The target is an ATP/GTP-binding protein from Pseudonocardia, and the sequence used here may be just one of its domains. The site is a stretch of β-strands bordered by loops, where aliphatic and aromatic side chains lie among polar ones.

Target sequence: MWLWIDGGPAAAGPISVTATAGAASVTATAHLSEVEWAMGPPGGTVQCSGPGTPWTGQEGPSPDCGYTYLQRSLPVRTAGAGRWTITATSVWTVTWSGASNGGPVTGEQVVRVPNQTTLAVDEVQVLVGGDGS

The binder, a 119-residue nanobody, starts as: EVQLVESGGGVVQPGGSLRLSCAASGSIFSAIFMAWYRQAPGKQRELVALIPSNGKPNSADSVKGRFTISRVNAKDTVYLQMNSLRPEDTALYYCYMPEIRRGRIVKYWGQGTLVTVSS

Residues are numbered sequentially along each chain, without an antibody numbering scheme. All structures and binding effects come from computer models, and none is measured. Each variant is built on and compared with the reference, the best design so far. Mutations always refer to the binder.

## Variant 1: CDR1 serine

S30I is predicted to be very harmful. In the reference, this small polar residue rests against target V113. Isoleucine might seem a natural partner for valine, yet the model cannot place the variant reliably on the target. The branched side chain may need more room than is available.

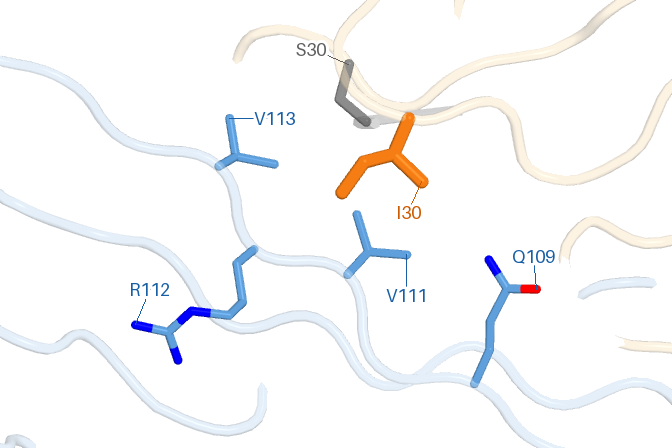
S30I near target V111, R112 and V113, with the old side chain gray, the new one orange and target residues blue. Only one of the repeated predictions is pictured each time, with dashes for its possible hydrogen bonds; the discussion ignores those that don't recur across predictions.

## Variant 2: CDR2 and CDR3

P52N+N54D+I100L+I105T is computed to be strongly unfavorable. Binder P52 normally lies against target W96, and N54 grazes target Q109. In CDR3, I100 covers target I15 and W92, while I105 spans target I15, S16 and V17. Reshaping these nonpolar contacts and adding polarity could weaken them, but the variant's position is uncertain and no single mutation can be blamed.

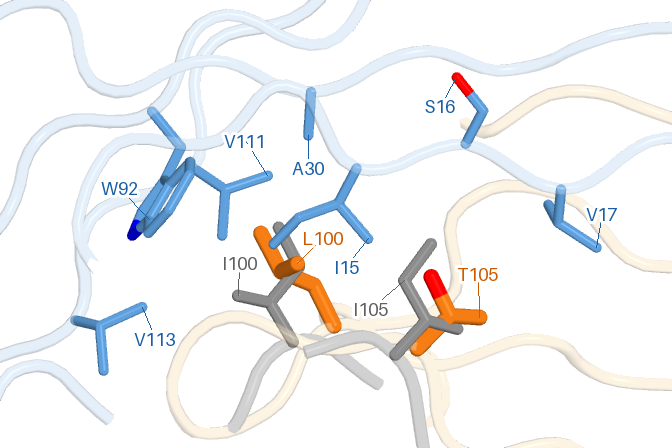
I100L and I105T with target I15, S16, V17 and W92.

## Variant 3: All three loops

The prediction for I32S+P52K+R102H+G103D is very harmful, with no dependable binding mode. Binder I32 ordinarily hydrogen-bonds through its backbone to target Q109, whereas R102 and G103 only skim the surface. Lysine beside target W96, or aspartate near target I15 and W92, might bury a charge at some cost.

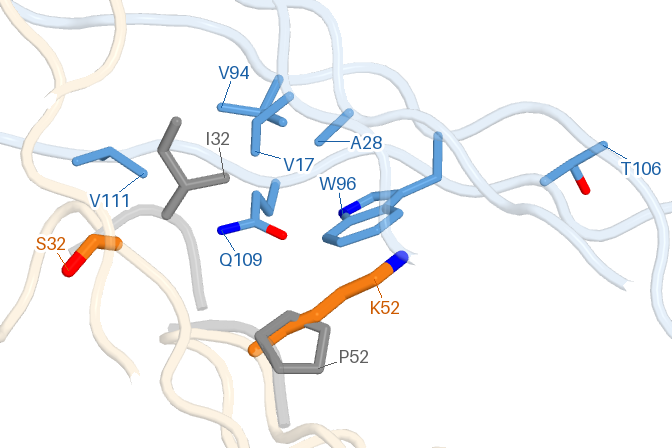
I32S and P52K, overlaid on the earlier pose, near target W96, Q109 and V111.

## Variant 4: CDR1 and position 107

F29H+S30E+F33I+K107Q comes out as strongly unfavorable in the computation. Binder F29 and K107 make only glancing contacts, but F33 sits against target V17 and W96. The variant removes that aromatic ring and puts a charge where S30 meets target V113. Either could explain why it finds no clear placement.

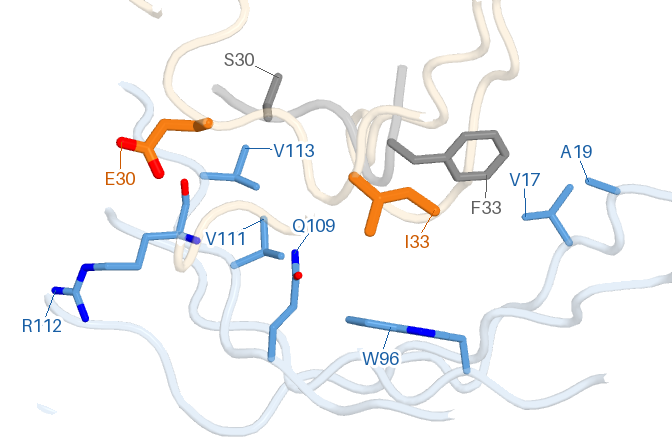
F33I and S30E with target V17, W96 and V113.

## Variant 5: CDR1 isoleucine

On its own, I32Q is predicted to be very harmful. The reference's hydrogen bond to target Q109 uses the backbone, which glutamine retains, so that contact does not explain why the complex becomes uncertain. Isoleucine may help hold the loop in shape.

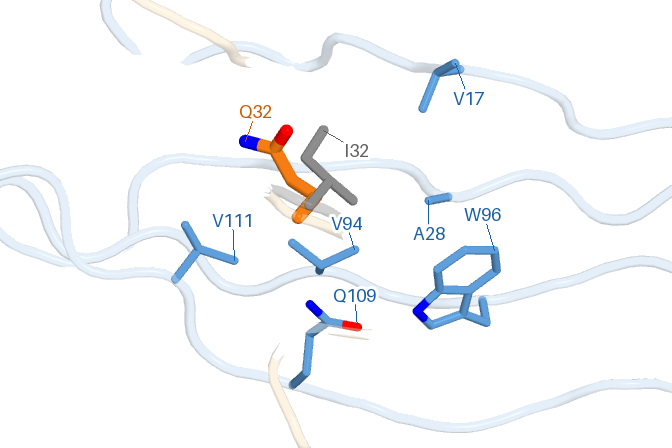
I32Q, overlaid on the earlier pose, near target V94, W96 and Q109.

## Variant 6: CDR1 phenylalanine

F33K is computed to be highly unfavorable. A flat, nonpolar ring against target V17 and W96 gives way to a flexible, charged chain, and the model loses confidence in the complex. This isolated change suggests that the patch favors a hydrophobic partner.

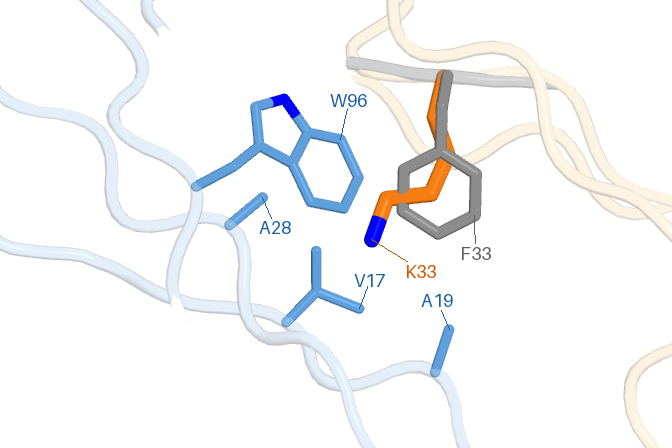
F33K, overlaid on the earlier pose, with target V17 and W96.

## Variant 7: Positions 32, 50, 52 and 107

Together, I32Q+L50M+P52Q+K107F are predicted to be very harmful. The variant, which has no trustworthy pose, replaces the proline against target W96 and alters light contacts from binder L50 to target A19 and V26 and from K107 to target V17. I32Q alone may account for the result, so little is learned about the others.

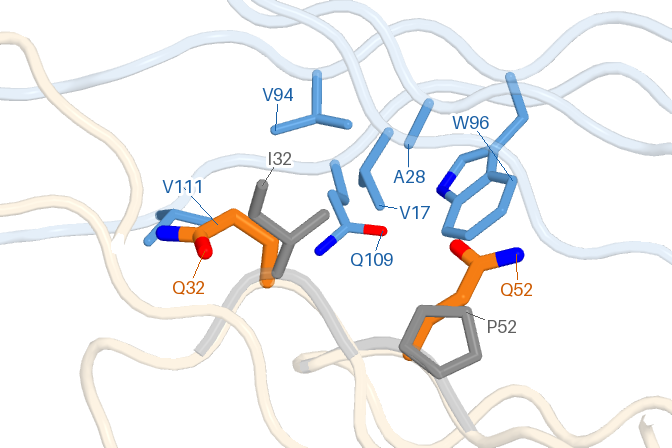
I32Q and P52Q, overlaid on the earlier pose, near target W96 and Q109.

## Variant 8: Positions 30, 53, 98 and 100

For S30T+S53K+P98S+I100L, the computed effect is strongly unfavorable. Lysine replaces the hydroxyl that hydrogen-bonds to target Q109, and serine replaces the nonpolar proline against target V17. The other two mutations reshape contacts with target V113, I15 and W92. With no reliable structure, these effects cannot be separated.

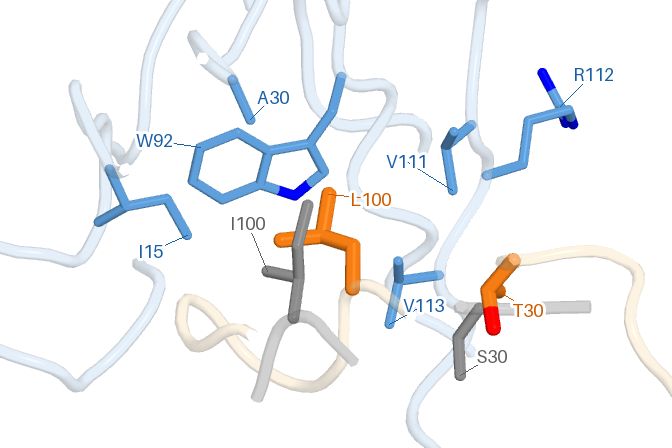
I100L and S30T with target I15, W92 and V113.

## Variant 9: CDR1 and CDR3

A31Y+F33W+R102I+I105Y is also predicted to be very harmful. Larger aromatics replace binder A31 near target V111, F33 against target V17 and W96, and I105 along target I15 to V17. R102I alters only a faint contact with target G7. Crowding is a plausible cause, though the pose is too uncertain to show it.

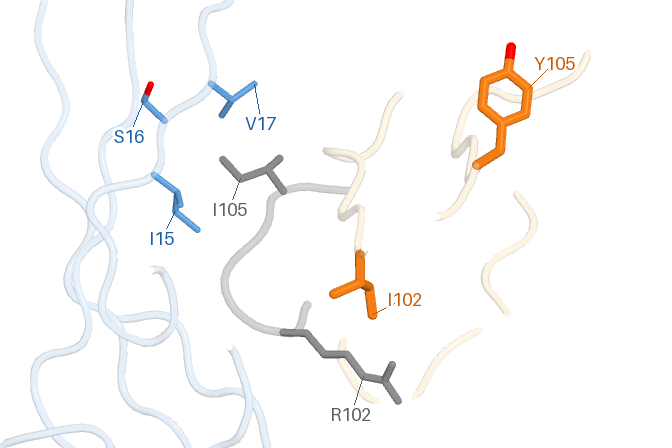
R102I and I105Y, overlaid on the earlier pose, with target I15, S16 and V17.

## Variant 10: CDR2 proline

P52D is predicted to be helpful and becomes the reference. Proline lies against target W96, whereas aspartate contacts target Q109. A short polar side chain may suit the glutamine's amide, although no hydrogen bond between them is evident. The earlier asparagine, lysine and glutamine substitutions here all came with other mutations, so they do not establish a need for negative charge.

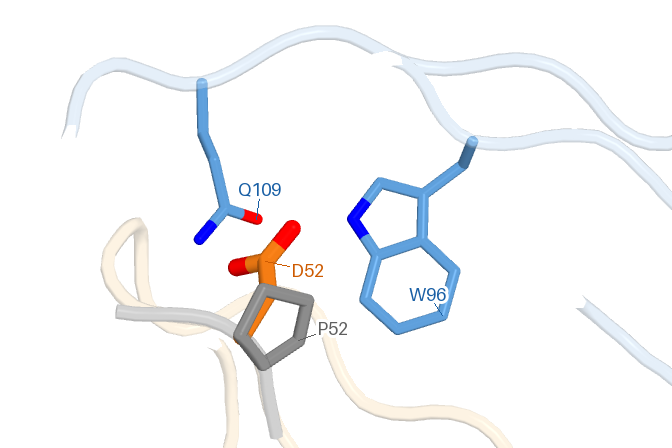
P52D with target W96 and Q109.

## Variant 11: Positions 31, 33, 52 and 104

Against the new reference, A31N+F33L+D52V+R104G is computed to be strongly unfavorable. It removes both the ring against target W96 and the aspartate beside target Q109, and its placement is doubtful. Those losses seem likelier causes than the changes to binder A31 and R104, which merely brush target V111 and I15, respectively.

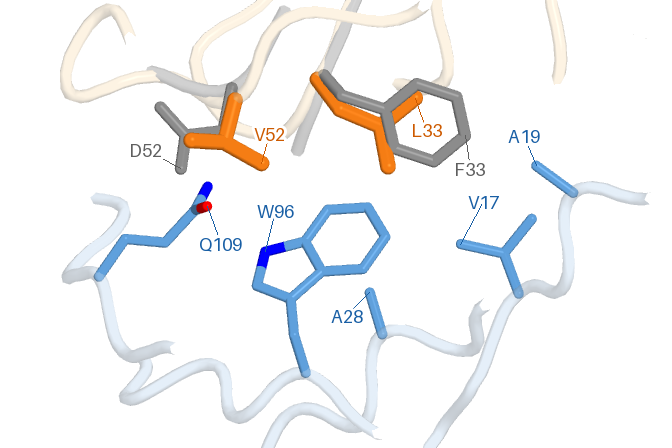
D52V and F33L, overlaid on the earlier pose, with target W96 and Q109.

## Variant 12: Positions 30, 33, 53 and 103

A very harmful effect is predicted for S30A+F33H+S53G+G103Q. Histidine puts a more polar ring by target W96, and glycine removes the hydroxyl bonded to target Q109. Binder S30 and G103 make only slight contacts in this reference. No convincing complex emerges, so the share of each mutation is unknown.

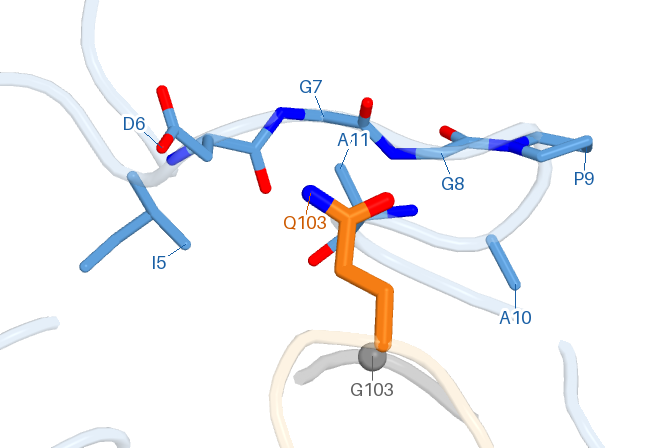
G103Q, overlaid on the earlier pose, beside target residues I5 through A11.

## Variant 13: CDR3 proline

P98G is computed to be highly unfavorable. Proline rests against target V17, but glycine keeps no consistent contact. Elsewhere, binder L47 loses its contact with target A19 and its backbone hydrogen bond with target T20, which a new bond from binder K56 to the backbone of target T106 does not offset. Removing the side chain may leave a gap and loosen CDR3, letting the binder shift.

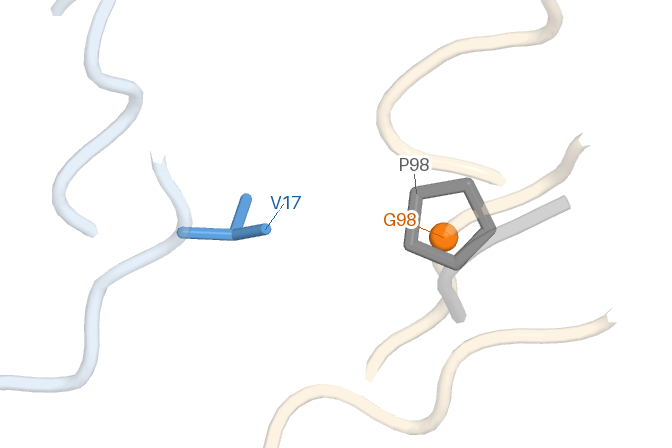
P98G beside target V17.

## Variant 14: Position 32 and CDR3

I32N+Y96W+G103K+K107W is predicted to be very harmful and yields no reliable pose. Binder Y96 and K107 only graze target V17, and two tryptophans there might crowd it. The variant also brings a charge near target W92 and, like I32Q, makes position 32 polar. Any of these could contribute.

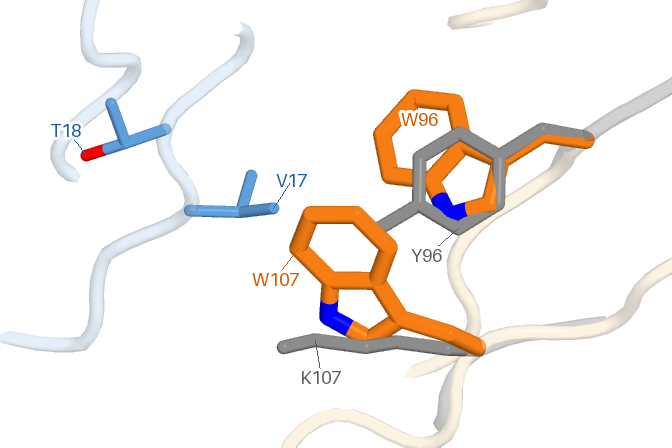
K107W and Y96W, overlaid on the earlier pose, near target V17 and T18.

## Variant 15: Positions 53, 58, 98 and 103

S53T+N58T+P98A+G103Q is computed to be favorable and is carried forward. Binder T53 preserves the hydrogen bond to target Q109, and A98 keeps the contact with target V17 that glycine loses. Position 58 has no lasting contact before or after.

Where binder G103 only skims the surface, glutamine lies against target I5, A11 and W92 and hydrogen-bonds to the backbone of A11. Binder K56 gains a hydrogen bond to the backbone of target T106, and D61 gains one to target N101, while I105 loses contact with target S16. Q103 is an appealing explanation, but it is never tested alone and also appears in the unfavorable variant 12.

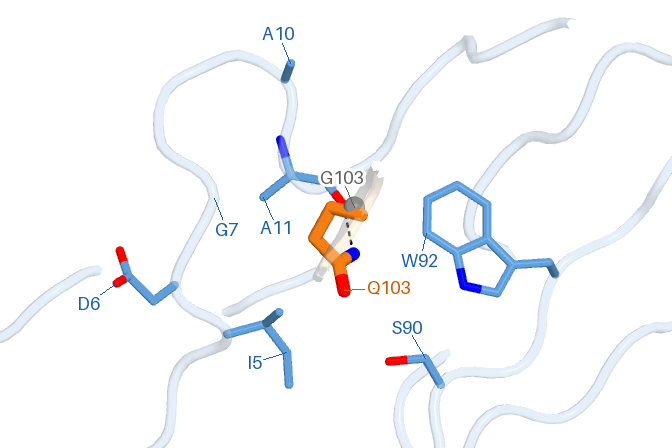
G103Q with target I5, A11 and W92.

## The resulting design

The best design carries P52D+S53T+N58T+P98A+G103Q. It is predicted to be much better than the start, and its interface is modelled with confidence.

Final sequence: EVQLVESGGGVVQPGGSLRLSCAASGSIFSAIFMAWYRQAPGKQRELVALIDTNGKPTSADSVKGRFTISRVNAKDTVYLQMNSLRPEDTALYYCYMAEIRRQRIVKYWGQGTLVTVSS

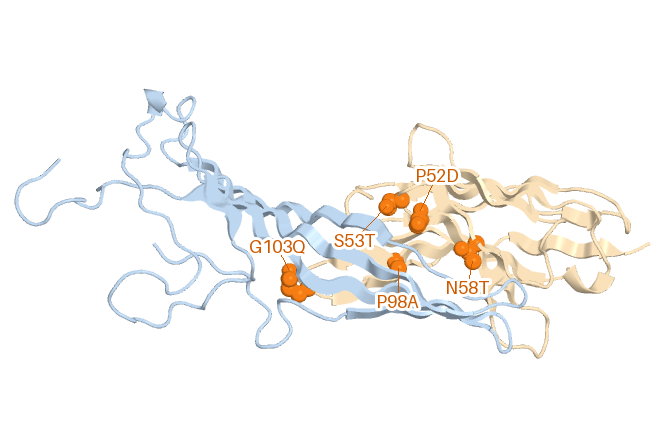
The whole final complex, with the target pale blue, the binder pale orange and side chains that differ from the start as orange spheres.

## What this target wants

The predictions favor close-fitting nonpolar side chains across the target's strands. Binder F33 covers target V17 and W96, L50 adds to the W96 contact, and alanine or proline at 98 meets V17. Binder I100 lies against target I15, W92, V111 and V113, and I105 against target I15 and V17, although neither is tested alone.

Polar contacts complete the modelled interface. Target Q109 hydrogen-bonds to the backbone of binder I32 and to serine or threonine at 53. Binder L47, N54, K56 and Q103 bond to the target backbone, while framework D61 and K64 engage target N101 and S100, respectively. Aspartate is favored over proline at 52, though it is not a prominent contact in the final model.

Single mutations give the clearest warnings: the predictions disfavor isoleucine at 30, glutamine at 32, lysine at 33 and glycine at 98. Large aromatics added around target V17 also look risky, but that evidence comes only from combinations.